The target is a peroxidase-related enzyme from an Actinomycetota bacterium.

Target sequence: MSWIETIEPESASGELAEIYSELMKSHGGVDQVMKVHSLRPATMSAHLSLYQSVLHRSDNSVPRWLLEAIGVLVSSINSCNYCLDHHFEGMSRALKDRERALAIKSAIIQGGLEEIDLDVKARQALRYAFKLTTKPGKASSFWIKELRDCGFSDGEVLEINQVTAYFAYVNRVVLGLGCSSLGETLGRSPAK

Starting binder: GEEDLSFDEQVILAAEKAFRVAEYYFDEMNEDNPDSPNYTEEGFLDYYDFYLYLYLKRLLRQQ

Predicted starting complex, target first:
């Protein structure tokens, strides 16, 4: 459910129907965050392409759980529970350890990072994401130096930057257009 | 006991914890590189801002 009109897959034609068909084939369904683009299908296609490029590339060097953890942090800062819940599940799947995923989520959302076993690279990536989300106008080359100093390559710096920016974008899509899970099942994660 | 702390006292304790955590991690990254341009009071406050956010958010989320 969202605050603007959307076109359901059954009612779609032309370019929109082709994009919906691809989403059904590749993801088994279409979430509200994609449907909200339906009145301008080119934006749906562009969003999907960006999403896949920042989170789903097999050639990313930053561990997937950390990219998802950045998404959880950015979504928490922006109060986007829709994105937080979806990407916590992605983090949990990537870690293959739900208890650890819950501990990391709690530390990100509520503090206590010193109480969990995070290495310096993870802590610095999360701190970069925090700064870029809350004070992007203060960015300087020193923020890149901080990431390099703990061992990230420039490719990995780009990965961290892009996932942070992606969540700033998608949090605004979700929040600004009123996407909610009230009419959407989040799979089996609500019991956890 | 600590369970009887006022909200203002809880904020002070959260800020003190955030300060100690930030100091630990700031020193971890900078004490072996004293010529780092970020090894300054401003650089420390940049670390403190992050940990302060986290611990204050925890306090404010309590119902």
């Amino acid at each position: 459910m969202s605050w603007i009109e959307t076109i359901e897959p059954e009612s779609a034609s032309g370019e929109l129907a082709e994009i919906y068909s691809e989403l059904m084939k590749s993801h088994g369904g279409v979430d509200q965050v994609m449907k909200v683009h339906s009145l301008r299908p080119a934006t749906m296609s562009a969003h999907l392409s960006l999403y896949q490029s920042v989170l789903h590339r097999s050639d990313n060097s930053v561990p997937r759980w950390l990219l998802e953890a950045i998404g959880v942090l950015v979504s928490s800062i922006n109060s986007c529970n829709y994105c937080l819940d979806h990407h916590f599940e992605g983090m949990s799947r990537a870690l293959k350890d739900r208890e650890r995923a819950l501990a990391i989520k709690s530390a990100i959302i509520q503090g206590g990072l010193e109480e969990i076993d995070l290495d310096v690279k993870a802590r610095q990536a999360l701190r970069y994401a925090f700064k870029l989300t809350t004070k992007p106008g203060k960015a300087s080359s020193f923020w890149i130096k901080e990431l390099r100093d703990c061992g990230f390559s420039d490719g990995e710096v780009l990965e961290i930057n892009q996932v942070t920016a992606y969540f700033a974008y998608v949090n605004r899509v979700v929040l600004g257009l009123g996407c909610s899970s009230l009419g959407e099942t989040l799979g089996r994660s609500p019991a956890k | 006991g600590e369970e009887d702390l006022s909200f203002d006292e809880q904020v002070i304790l959260a800020a003190e914890k955030a300060f100690r955590v930030a100091e630990y991690y700031f020193d971890e990254m900078n004490e072996d590189n004293p010529d780092s341009p970020n090894y300054t009071e401003e650089g420390f406050l940049d670390y403190y801002d992050f940990y302060l956010y986290l611990y204050l958010k925890r306090l404010l989320r309590q119902q």

All structures and binding effects here are computed predictions, not experimental findings.

Trial 1 makes the replacements N38G and R61L in the starting binder. N38, in a loop, hydrogen-bonds to target E146, and R61, in helix 2, rests against target I109. As a result of the pair, predicted affinity increases, and this variant becomes the baseline, the best design so far. G38 only grazes target F142, L61 lies against target Q110, and binder R58 gains hydrogen bonds to the backbone of target Q110 and G111. Helix 2 may be better seated, though neither replacement can be credited alone.

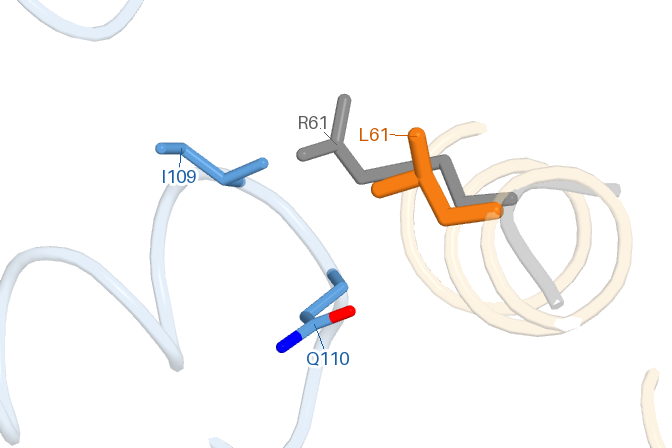
R61L near target I109 and Q110, with the old side chain gray, the new one orange and target residues blue. Each close-up shows one of several predicted models, with close polar atoms joined by dashes; some don't hold up in repeat predictions, and the text doesn't count them.

Trial 2 combines K17R, S36N and L54F. K17 in helix 1 brushes target E114 and E115, loop residue S36 brushes F142, and L54 in helix 2 contacts G111 and L113. After these replacements, the binder shows a large predicted gain in affinity, and all three enter the baseline. F54 additionally reaches target L73 and I108, N36 meets F142 and hydrogen-bonds to K145, and R17 makes no lasting contact. The larger ring plausibly fills a hydrophobic patch better, but N36 may share the credit.

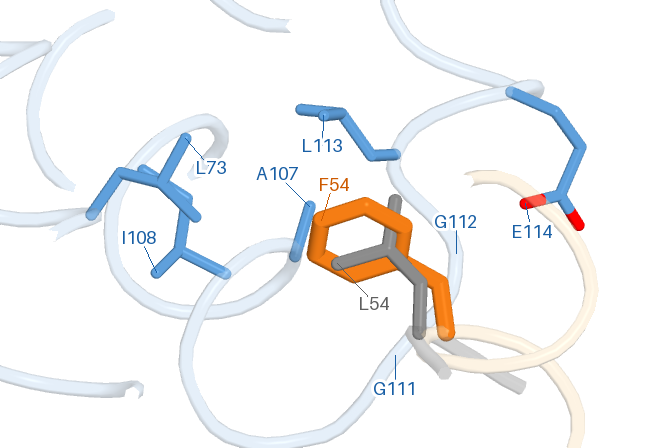
L54F among target L73, I108, G111 and L113.

Trial 3 pairs Y25E with N33H. Y25 in helix 1 lies against target R123, while loop residue N33 has no regular partner. According to the prediction, the pair makes the binder worse at holding the target. E25 forms a salt bridge with R123 and H33 touches target D149, but binder E28 loses its own bridge to R123. The new charge pair may merely displace an existing one.

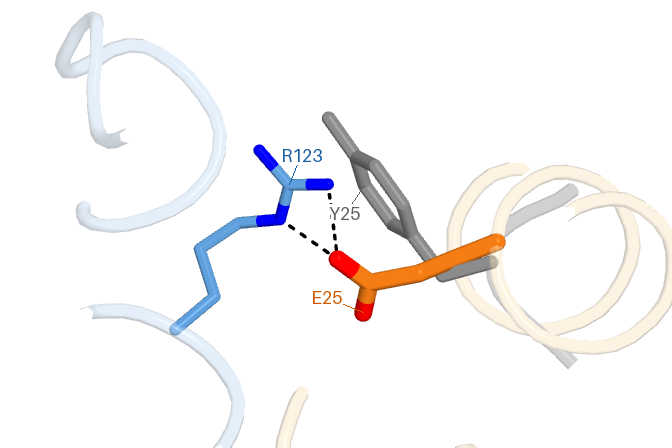
Y25E beside target R123.

Trial 4 tries Y53H and F54G in helix 2, where Y53 contacts target I77 and F130 and F54 covers the patch around L113. Y53H with F54G: a far worse binder in the model. The variant cannot be placed reliably, so its contacts are unknown. A smaller, more polar ring next to a missing side chain probably leaves too little hydrophobic surface.

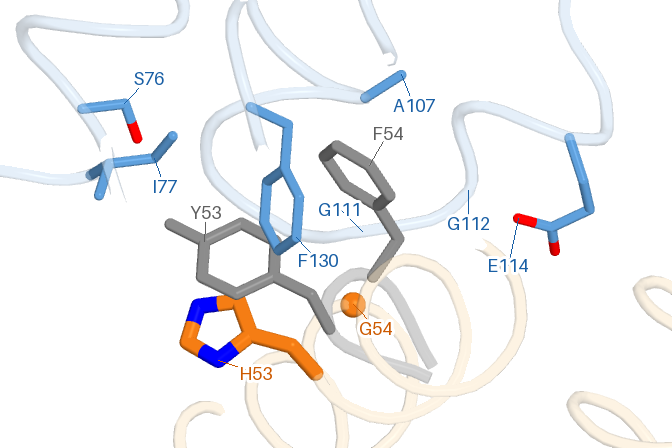
Y53H and F54G laid onto the earlier design's pose, near target I77, G111 and F130.

Trial 5 makes F54G alone, removing the ring that touches target L73, I108, G111 and L113. Predicted binding by this variant trails that of the baseline. G54 makes only a backbone hydrogen bond with G111, and binder Y51 and Y55 no longer lie against target E114. The patch is presumably left unfilled, and glycine may also loosen the helix.

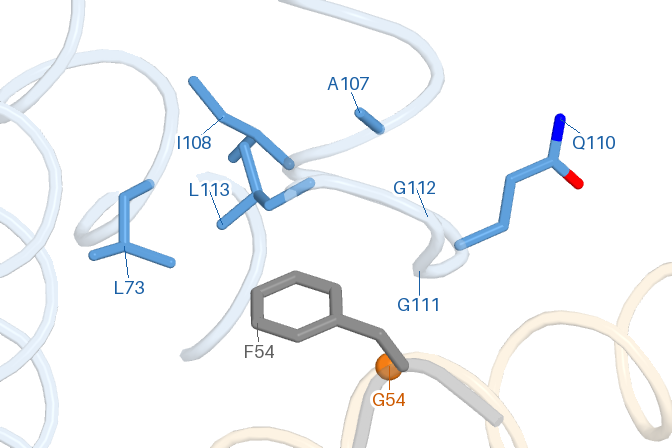
F54G near target L73, I108, G111 and L113.

Trial 6 combines N30E and R58T. N30 in helix 1 just reaches target F142. R58 in helix 2 shares a backbone hydrogen bond with target Q110, rests on G111 and forms a salt bridge with E115. If tested, the variant is expected to come out far behind the baseline. The model finds no dependable placement. Threonine is short, uncharged and less suited to helices, so losing R58 is a likely cause, but N30E cannot be excluded.

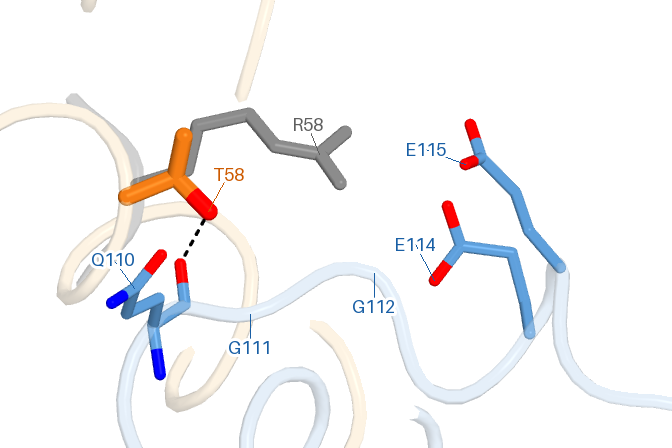
R58T near target Q110, G111 and E115.

Trial 7 makes G43A in helix 2, where the glycine has no persistent target contact. As a result, computed affinity increases, and A43 joins the baseline. Its methyl group meets target F142, which binder N36 and P37 now leave. Binder Y39 gains contact with F142 and a hydrogen bond to target D149, which M29 also reaches. Alanine probably both adds a small hydrophobic contact and steadies the helix.

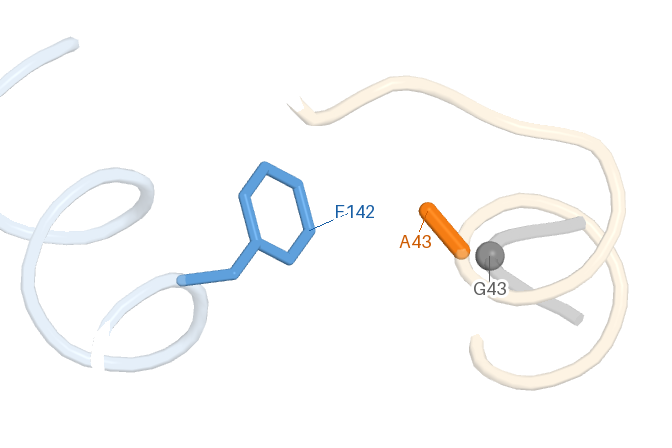
G43A beside target F142.

Trial 8 makes Y25E alone, replacing the ring that lies along target R123. After this replacement, the binder shows a predicted loss in affinity relative to the baseline. E25 stays against R123 and adds a salt bridge, so the contacts do not readily explain the loss. An exposed charge pair may be worth less than an aromatic face against arginine.

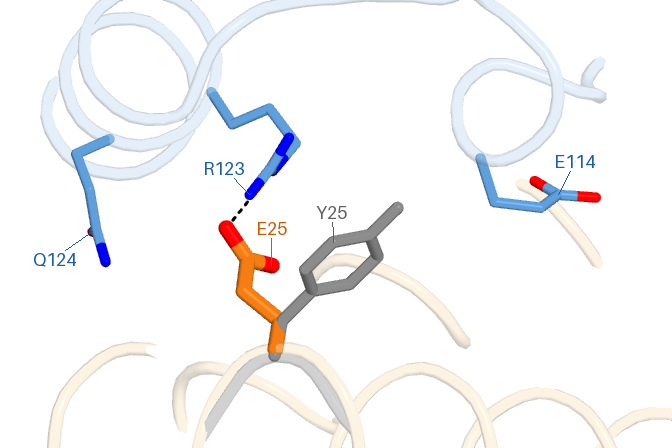
Y25E near target E114, R123 and Q124.

Trial 9 combines A15Q in helix 1 with K57N and L59I in helix 2. Only K57 has a consistent partner, target I109. According to the prediction, these replacements make the binder much worse at holding the target. None of the new residues keeps a contact, and binder R58 loses its hold on target Q110 and G111. Asparagine lacks lysine's long aliphatic stem, which may matter here, although altered packing within the binder could also contribute.

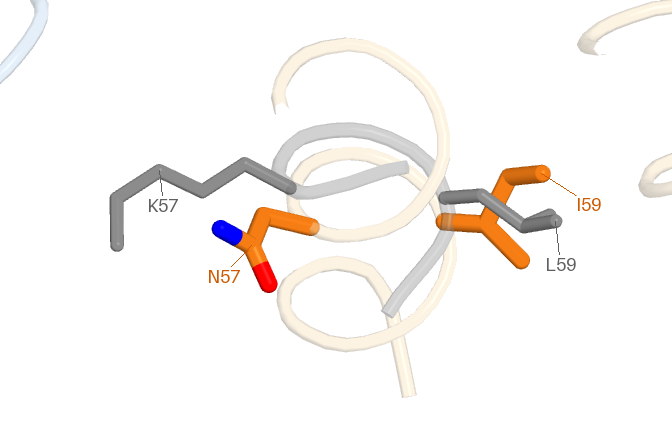
K57N and L59I, with the old binder laid onto the new pose and no target residue close enough to draw.

Trial 10 returns to F54G, now with A43 present, again removing the ring from target L73, I108, G111 and L113. F54G: a worse binder by prediction. G54 has only the backbone hydrogen bond to G111, and binder K57 leaves target I109. The added contact at F142 apparently does not make the ring dispensable.

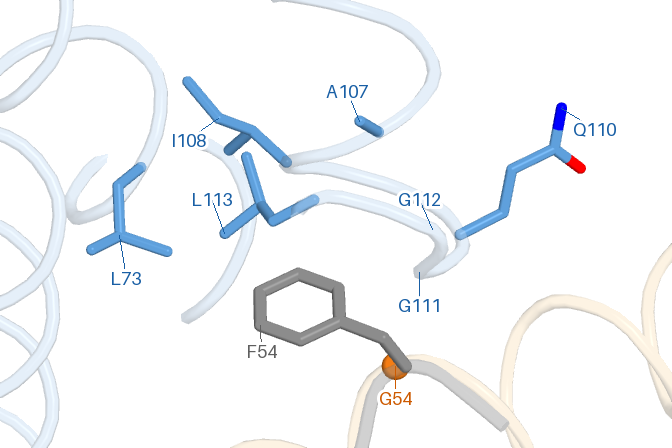
F54G near target L73, I108, G111 and L113.

Trial 11 combines N33H, F54G and R58K. N33 has no stable partner, F54 fills the hydrophobic patch, and R58 engages target Q110, G111 and E115. Modelled binding by this variant falls far short of the baseline. G54 only skims Q110 and G111, K58 holds Q110 without bridging to E115, and binder N36 loses its hydrogen bond to target K145. H33 finds no partner, but may disturb the loop in a binder already lacking F54.

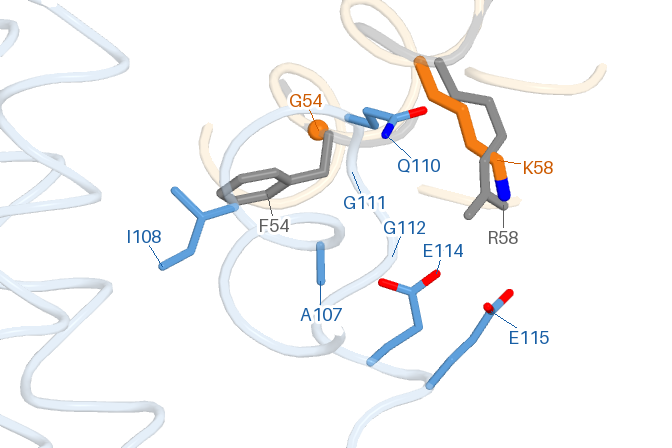
F54G and R58K near target I108, Q110, G111 and E115.

Trial 12 makes Y53H, F54G and R58K. Y53 touches target F130, F54 the patch around L113, and R58 the stretch from Q110 to E115. If tested, this variant should finish far behind the baseline, the model predicts. As in trial 4, no trustworthy arrangement emerges. Both trials replace the two neighboring aromatics, suggesting that Y53 matters, at least once F54 is gone.

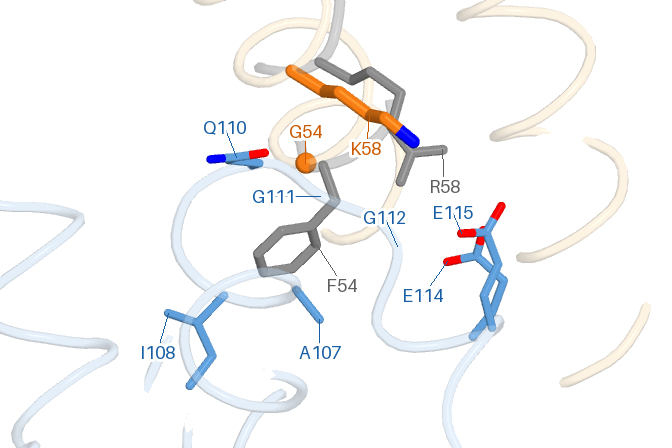
F54G and R58K near target I108, Q110, G111 and E115.

Trial 13 pairs Y25E, at the contact with target R123, and R58K, at the contacts with Q110, G111 and E115. As a result, predicted affinity decreases. K58 preserves all of arginine's contacts, and E25 forms a salt bridge with R123. Since Y25E also lost ground alone, it is the likelier cause.

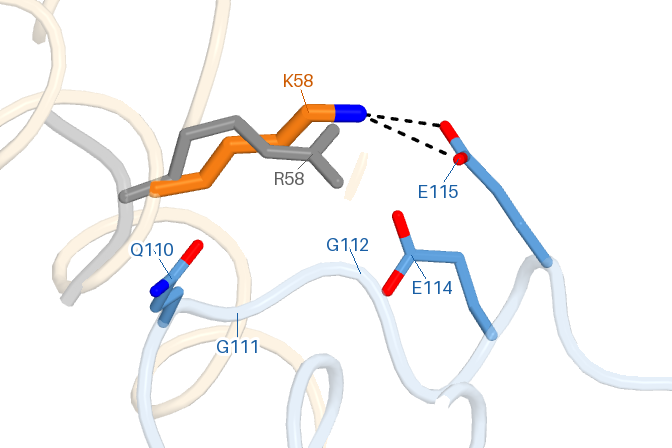
R58K near target Q110, G111 and E115.

Trial 14 pairs F54G with R58K, changing the residues that cover target L113 and bridge to E115. After these replacements, the model shows a loss in affinity against the baseline. K58 keeps the salt bridge and backbone hydrogen bond, while G54 makes only glancing contact with target Q110 and G111. The missing ring probably suffices to explain this, and the steeper fall in trial 11 points to N33H as an added burden there.

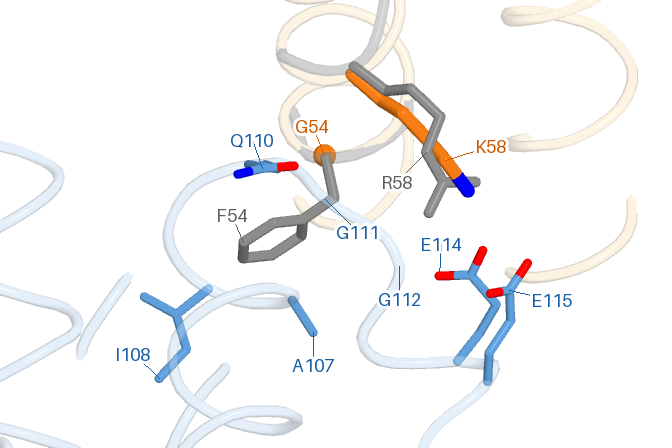
F54G and R58K near target I108, Q110, G111 and E115.

Trial 15 makes R58K alone, where arginine engages target Q110, G111 and E115. According to the prediction, the binder is about as good as before at holding the target, and the baseline keeps R58. K58 reproduces the backbone hydrogen bond, the contact with G111 and the salt bridge. Either long, positive side chain appears to serve.

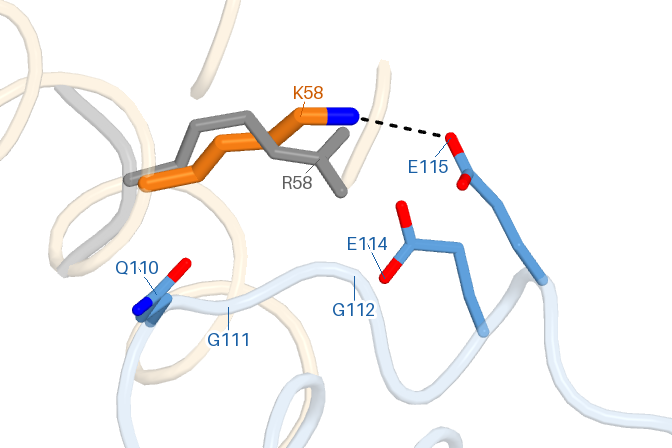
R58K near target Q110, G111 and E115.

The best design comes from trial 7 and carries K17R, S36N, N38G, G43A, L54F and R61L. Its interface is modelled with confidence, and it is predicted to bind far better than the starting binder.

Final binder: GEEDLSFDEQVILAAERAFRVAEYYFDEMNEDNPDNPGYTEEAFLDYYDFYLYFYLKRLLLQQ

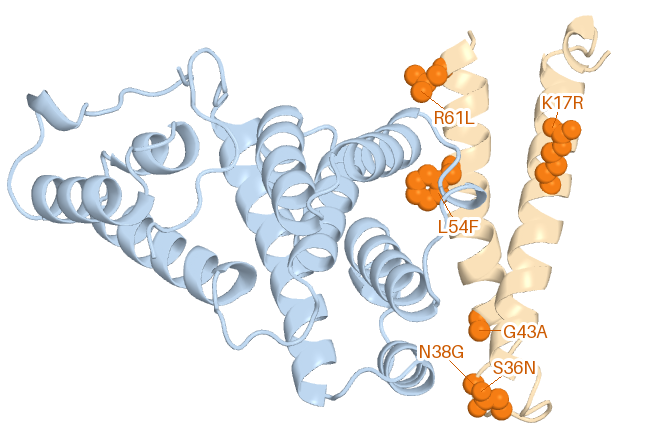
The final complex, with the target pale blue, the binder pale orange and side chains that differ from the start as orange spheres.

Against this target, the predictions favor an aromatic face on binder helix 2: F54 over target L73, I108, G111 and L113, Y53 against F130, and the unvaried F50 against L113, L126, R127 and F130. They favor alanine over glycine at binder position 43, facing target F142, and tyrosine over glutamate at 25, facing R123. Arginine or lysine suits position 58, opposite target E115, and the long K57 seems worth keeping beside I109.

Around this core, binder D46 and D49 pair with target K135, D46 also with K131, and E28 with R123, while binder N36 and Y39 hydrogen-bond to target K145 and D149. None of these was tested alone. The predictions argue against glycine at 54, especially together with histidine at 53, and against trading Y25 for a salt bridge. Less certainly, they disfavor short side chains at 57 and 58.